The binder covers a patch of a DUF1858 domain-containing protein from the FCB group of bacteria, where helices bearing both charged and hydrophobic side chains meet largely hydrophobic loops.

Target sequence: MSINKNILIEELVEKYPSSVRYLMEQGIRCIVCGEAIWVTLEDAAKEKGFSDQEVEGFVKDLNELANREQGTNKKGMPNIDVKGITD

Starting binder, a three-helix minibinder: SPNMPPRQRRLLRMLRIIAKPLRYSLGERPDPEALRLFRLAQAGQRLARNGQEDAAQRTLRRAQRLTESWLKRDIAARRAAQ

Modelled complex:
């Protein structure tokens, strides 16, 4: 498993872009500025009142999303027809 | 790159963190607002690369706020459409 509860939110969203929408669906903010704030997935979830069991569920779900994302990035890259977007 | 000024590196990293999820959201028929936000984040990256760090920082703050708002609305809209 590539993702555990101690991963920093900034690392998580950088490496696995699909995690942004997932976390927001759970009510966990992940688009924040400031490198001085080192918040792990566990810390961010606990701030919102989630239990240890729920955090374990998030880790499982995020690993499943990451596995699907890695599999589809090779074949299912989004088709973006605007030339400047890829730049 | 390790030779880039530390603030410039931080700005580029954070602007990429915004741009990647937006790019992932840009399907075959991208939402015009998501496309504008993606381009805003790209513009911020160019400002940072050019050493315009204060402008890049202002762009980052704006992109963070607007992207978070857009994602919340998009999530709510998808749930309503089922």
């Amino acid at each position: 498993m590539s993702i555990n509860k101690n991963i920093l939110i900034e690392e998580l969203v950088e490496k696995y872009p699909s995690s942004v929408r997932y976390l927001m669906e759970q009510g966990i903010r992940c688009i924040v500025c400031g490198e001085a704030i080192w918040v792990t997935l566990e810390d961010a979830a606990k701030e919102k009142g989630f239990s240890d069991q729920e955090v374990e569920g998030f880790v499982k779900d995020l690993n499943e999303l990451a596995n699907r994302e890695q599999g589809t990035n090779k074949k299912g890259m989004p088709n973006i027809d605007v030339k400047g977007i890829t730049d | 790159s390790p030779n880039m000024p530390p603030r410039q590196r931080r700005l580029l990293r954070m602007l990429r963190i915004i741009a990647k999820p937006l790019r992932y959201s840009l399907g075959e028929r991208p939402d015009p607002e998501a496309l504008r936000l993606f381009r805003l984040a790209q513009a911020g990256q160019r400002l940072a690369r050019n050493g315009q760090e204060d402008a890049a920082q202002r762009t980052l703050r704006r992109a963070q706020r607007l992207t978070e708002s857009w994602l919340k609305r998009d999530i709510a809209a998808r749930r309503a459409a089922q």

All structures and effects here come from computation, not experiment. Each mutant is made from, and compared with, the template, meaning the best design so far.

## Mutant 1

Binder Arg10 has no steady target contact, while Glu68 forms a salt bridge with target Arg29. Is Arg10 to His with Glu68 to Arg positive, negative or null for predicted affinity?

Negative, most likely. No reliable bound structure emerges. Arg68 may repel its former partner, though His10 could also contribute.

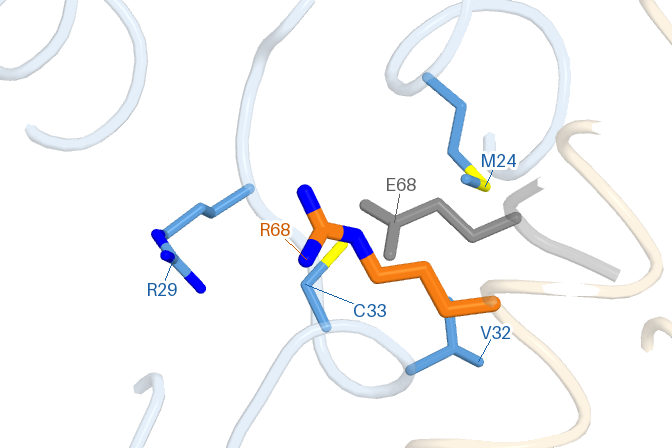
Glu68 to Arg near target Met24, Arg29, Val32 and Cys33, with the old side chain gray, the new one orange and target residues blue. The close-ups each come from a single predicted structure, whose polar contacts are dashed; the text follows the consensus of the predictions, so the two can differ.

## Mutant 2

Binder Leu26 rests on target Ile80 and Ile85. Does Leu26 to Tyr, together with Glu68 to Gln at the Arg29 bridge, affect binding?

It seems to: predicted binding weakens, and the binder's placement becomes uncertain. Glutamine lacks the bridging charge, and tyrosine may crowd the isoleucines.

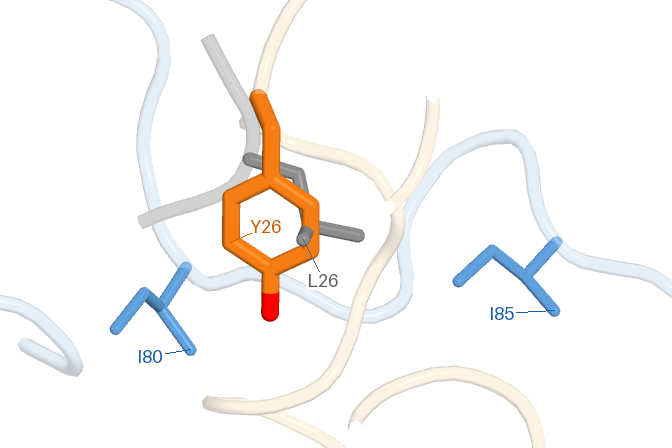
Leu26 to Tyr beside target Ile80 and Ile85.

## Mutant 3

Binder Arg13 forms salt bridges with target Glu10 and Glu14. Would Arg13 to Ser be preferred over the template?

No; they are predicted to bind about equally. The binder shifts, Ser13 hydrogen-bonds to target Glu10 and touches Trp38, and binder Ile17 reaches target Ile37. These gains may offset the lost bridges.

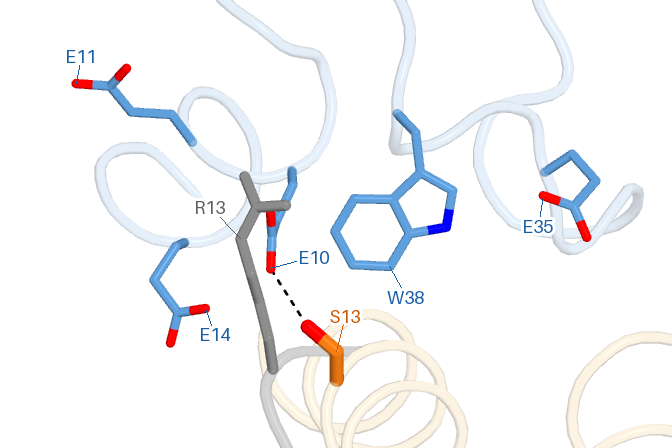
Arg13 to Ser near target Glu10, Glu14 and Trp38.

## Mutant 4

Binder Gln42 hydrogen-bonds to the backbone of target Ile85 and Asp87, and binder Asp74 pairs with target Arg21. Does Gln42 to His with Asp74 to Tyr reduce affinity?

Yes, predicted affinity falls sharply, leaving no dependable model of the complex. Tyrosine cannot balance the charge of Arg21, and histidine may miss the backbone bonds.

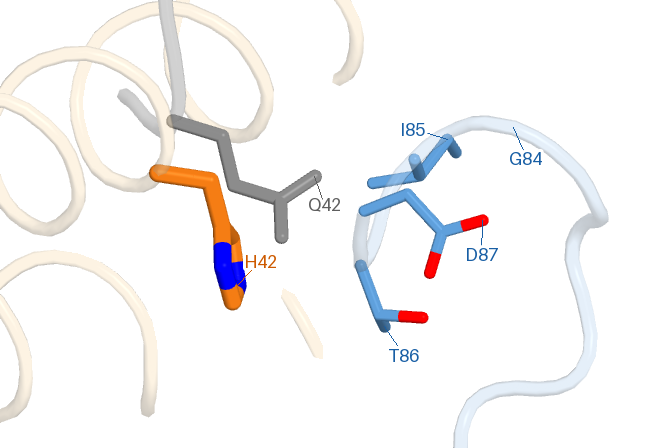
Gln42 to His beside target Ile85, Thr86 and Asp87.

## Mutant 5

Binder Arg36 has no lasting target contact, and Phe38 lies against target Ile85. Does Arg36 to Glu with Phe38 to Tyr bring about stronger binding?

Yes, stronger binding is predicted, and this becomes the template. Tyr38 keeps the Ile85 contact and Glu36 gains none, so contacts leave the improvement unexplained. Glu36 might ease repulsion within the arginine-rich binder, but neither substitution is tested alone.

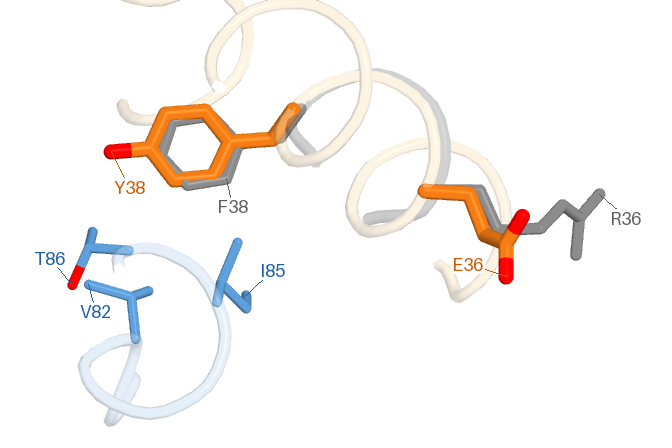
Phe38 to Tyr and Arg36 to Glu, with target Val82, Ile85 and Thr86.

## Mutant 6

Binder Ile17 packs against target Val13 and Glu14, while Arg78 sits near the like-charged target Arg21. How does Ile17 to Leu with Arg78 to Phe rate for predicted affinity?

Strongly negative, most likely, with no trustworthy binding mode. Removing a repulsion might be expected to help, so perhaps leucine's branching fits poorly, or phenylalanine is unsuited to its polar surroundings.

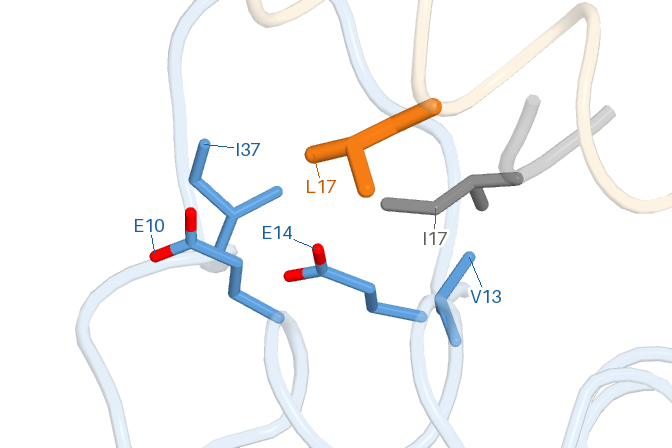
Ile17 to Leu among target Glu10, Val13, Glu14 and Ile37.

## Mutant 7

Binder Arg13 still bridges target Glu10 and Glu14, and Ser25 hydrogen-bonds to target Arg21. Does Arg13 to Ser with Ser25 to Ala affect binding?

It seems to: predicted binding improves, and both substitutions are carried forward. Ser13 only grazes the target and Ala25 has no steady contact, but the binder shifts. Its Met14, Ile17 and Lys20 now reach target Trp38, Ile37 and Val13, respectively. Smaller side chains may permit this hydrophobic fit. Ser13 alone was neutral on the earlier template, so it cannot take sole credit.

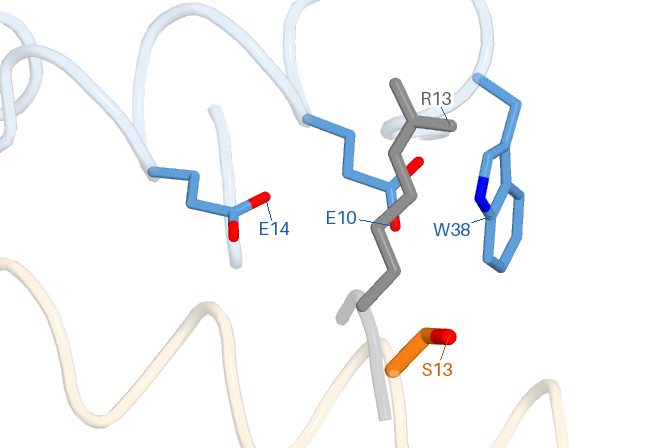
Arg13 to Ser near target Glu10, Glu14 and Trp38.

## Mutant 8

Binder Lys20 lies across target Val13, Glu14 and Pro17, and Ile75 across target Arg21, Met24 and Glu25. Would Lys20 to Trp with Ile75 to Met be preferred?

No, the template is predicted to bind far better. Met75 keeps the same partners, while Trp20 trades Pro17 for Glu10. The binder moves and its Met14 leaves target Trp38, possibly because the bulky ring displaces the first helix.

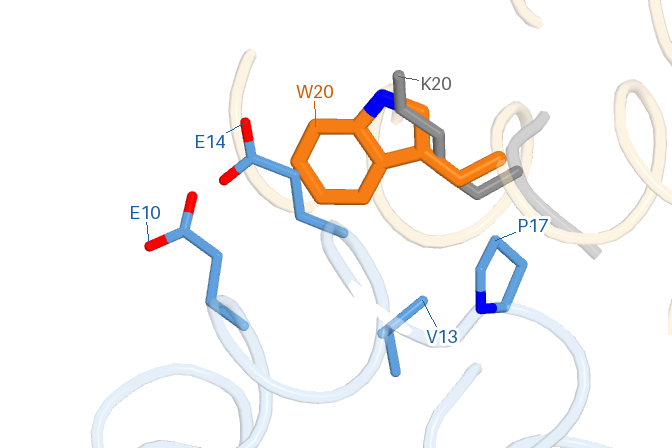
Lys20 to Trp against target Glu10, Val13, Glu14 and Pro17.

## Mutant 9

Binder Gln45 makes no consistent target contact. Does Gln45 to Tyr reduce affinity?

Yes, by a large predicted margin. Tyr45 reaches target Ile85, but the binder shifts: Met14 loses target Trp38, Lys20 loses target Val13, and Tyr24 loses its hydrogen bond to target Glu69. One new contact apparently costs several others.

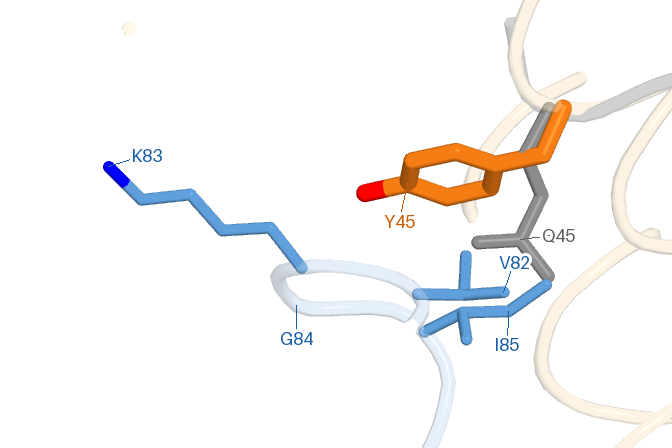
Gln45 to Tyr near target Val82 and Ile85, with the old binder overlaid on the new pose.

## Mutant 10

Binder Ile17 nestles among target Glu10, Val13 and Ile37, while Arg79 just brushes target Glu25. Does Ile17 to Arg with Arg79 to Lys strengthen binding?

No, predicted binding is much weaker, and no convincing arrangement is found. A long, charged side chain in a partly hydrophobic site is the likelier cause than the conservative change at 79.

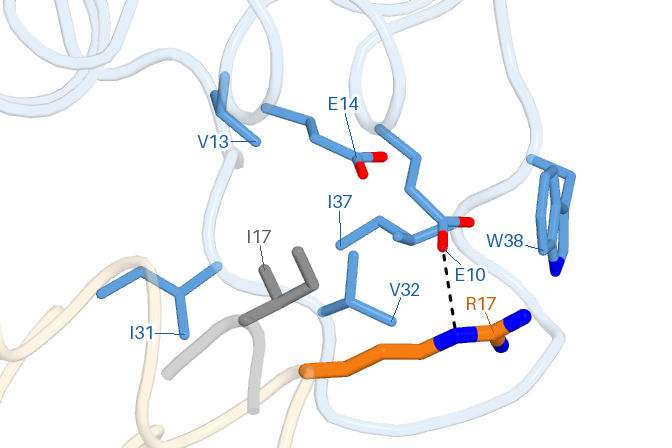
Ile17 to Arg near target Glu10, Val13, Ile37 and Trp38.

## Mutant 11

Binder Arg49 has no steady partner on the target. Is Arg49 to Asn positive, negative or null for predicted affinity?

Strongly negative, most likely. Asn49 has no partner either. Binder Tyr24 loses its bond to target Glu69 and Ser13 gains one to target Glu10, which hardly explains the drop. Asparagine favors helices less than arginine and may unsettle the second helix.

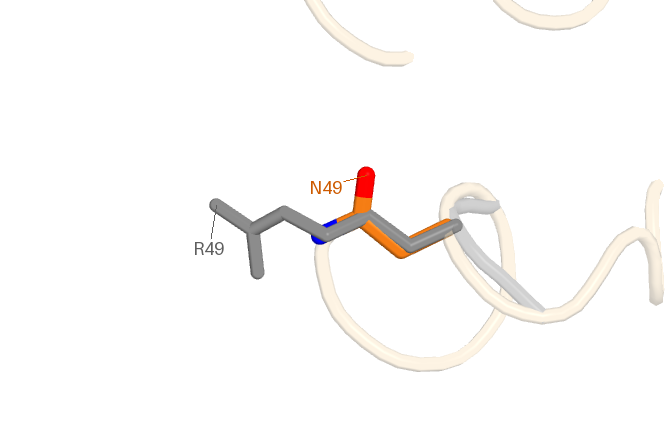
Arg49 to Asn, with the old binder overlaid on the new pose and no target residue close enough to draw.

## Mutant 12

Binder Gln64 sits against target Val32 and Cys33. Does Gln64 to Lys affect binding?

It seems to: predicted binding weakens greatly. Lys64 touches target Ile31 instead. Binder Glu68 loses its bridge to target Arg29, and Tyr24 its bond to target Glu69. This loop may suit glutamine's neutral amide better than a charged tip.

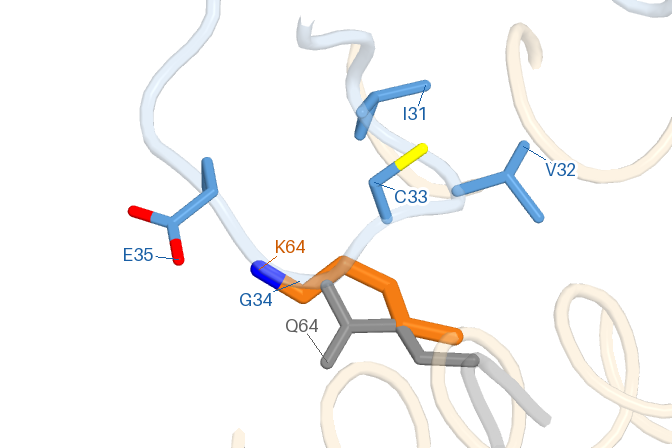
Gln64 to Lys beside target Ile31, Val32 and Cys33.

## Mutant 13

Binder Gln45 is again without a partner, and Gln64 touches target Val32 and Cys33. Would Gln45 to Tyr with Gln64 to Met be preferred?

No, the template is expected to bind far better. Tyr45 meets target Ile85 and Met64 covers target Ile31, Val32 and Cys33, yet binder Tyr24 again loses its bond to target Glu69. Tyr45 was very costly alone, so methionine's own effect is unclear.

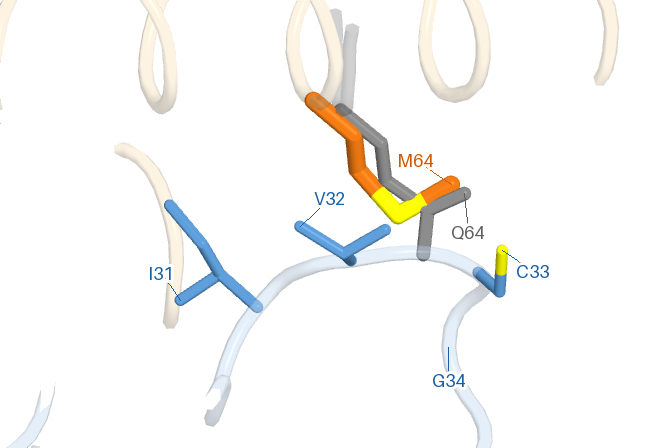
Gln64 to Met against target Ile31, Val32 and Cys33.

## Mutant 14

Binder Arg23 makes only glancing contact with target Ile80. Does Arg23 to Glu reduce affinity?

No, it raises predicted affinity, giving a new template. Glu23 settles against target Met77, while binder Lys20 loses target Pro17. The shorter side chain may fit this loop better, or its negative charge may relieve the binder's excess positive charge.

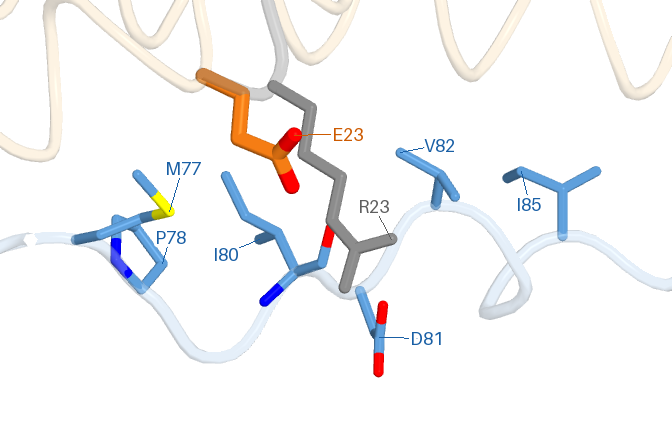
Arg23 to Glu near target Met77, Pro78 and Ile80.

## Mutant 15

Binder Ser13 rests on target Trp38, and Gln45 has no regular contact. Does Ser13 to Arg with Gln45 to Met bring about stronger binding?

No, predicted binding weakens. Arg13 keeps Trp38 and restores a salt bridge to target Glu10, while Met45 finds no partner. Contacts do not explain the decline, and either substitution could be responsible.

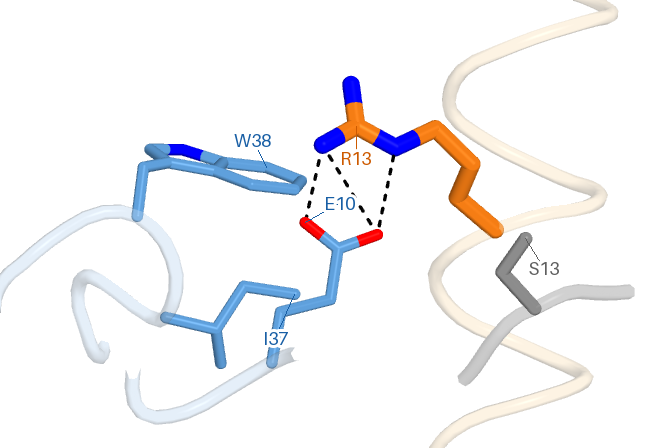
Ser13 to Arg near target Glu10, Ile37 and Trp38.

## Mutant 16

Binder Lys20 touches target Val13 and Glu14, and Tyr38 leans on target Ile80. How does Lys20 to Asp with Tyr38 to Trp rate for predicted affinity?

Strongly negative, most likely, and the complex cannot be modelled reliably. Aspartate may repel Glu14 and lacks lysine's long aliphatic stem, while tryptophan may be too large for its site.

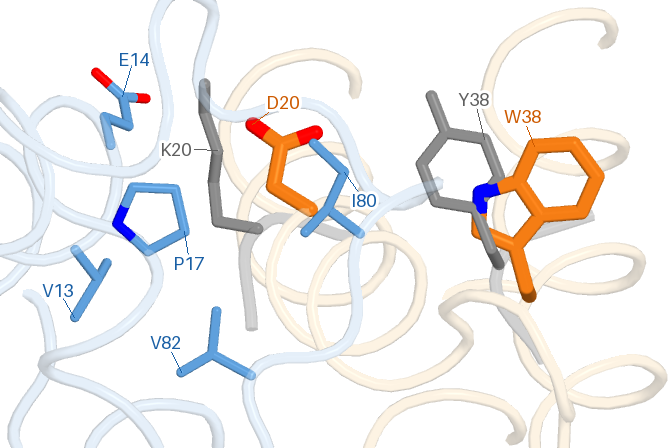
Lys20 to Asp and Tyr38 to Trp, with target Val13, Glu14, Ile80 and Val82.

## Mutant 17

Binder Arg10 now pairs with target Glu35 and lies on Trp38, while binder Gln64 hydrogen-bonds to the backbone of target Ile31 and touches Val32. Does Arg10 to Trp with Gln64 to Ile affect binding?

It seems to: predicted binding weakens severely. Trp10 keeps target Trp38 and Ile64 keeps target Val32, but both polar interactions disappear. Binder Met14 also leaves Trp38, and Glu68 loses target Arg29. Hydrophobic packing apparently cannot replace these links.

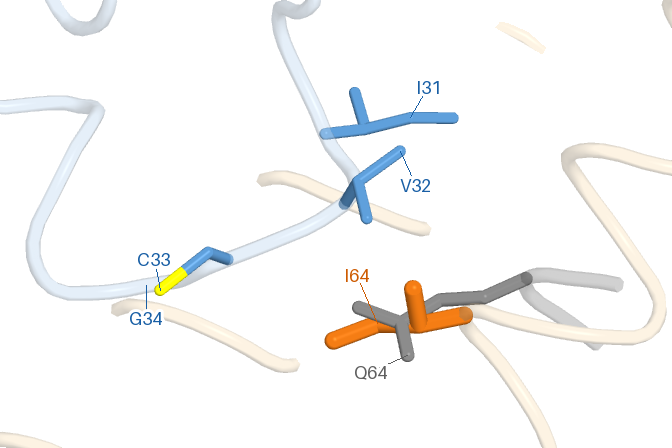
Gln64 to Ile beside target Ile31, Val32 and Cys33.

## What the target wants

The best design is mutant 14, whose confidently modelled interface is predicted to bind far better than the start. It carries Arg13 to Ser, Arg23 to Glu, Ser25 to Ala, Arg36 to Glu and Phe38 to Tyr.

Final sequence: SPNMPPRQRRLLSMLRIIAKPLEYALGERPDPEALELYRLAQAGQRLARNGQEDAAQRTLRRAQRLTESWLKRDIAARRAAQ

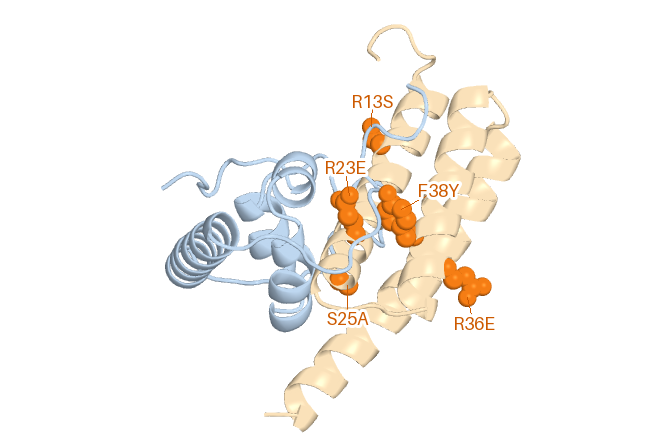
The final complex, with the target pale blue, the binder pale orange and side chains that differ from the start as orange spheres.

On the binder's first helix, the predictions favor hydrophobic Met14 on target Trp38, Ile17 on target Val13 and Ile37, and small residues at 13 and 25. Around these, Arg10 pairs with target Glu35, the long Lys20 spans target Val13 and Glu14, Glu23 meets target Met77, and Tyr24 hydrogen-bonds to target Glu69. The second helix offers aromatic Tyr38 to target Ile80.

On the third helix, they favor Gln64's amide at the target Ile31 backbone, and acidic Glu68 and Asp74 opposite target Arg29 and Arg21. Binder Leu71, Lys72 and Ile75 cover target Met24. Many of these preferences rest on modelled contacts or paired substitutions, so they remain tentative.

The clearest substitutions to avoid, each predicted to be very costly alone, are tyrosine at 45, asparagine at 49 and lysine at 64. Paired substitutions also argue against charge at 17, an acid or bulky ring at 20, and losing the acids at 68 and 74.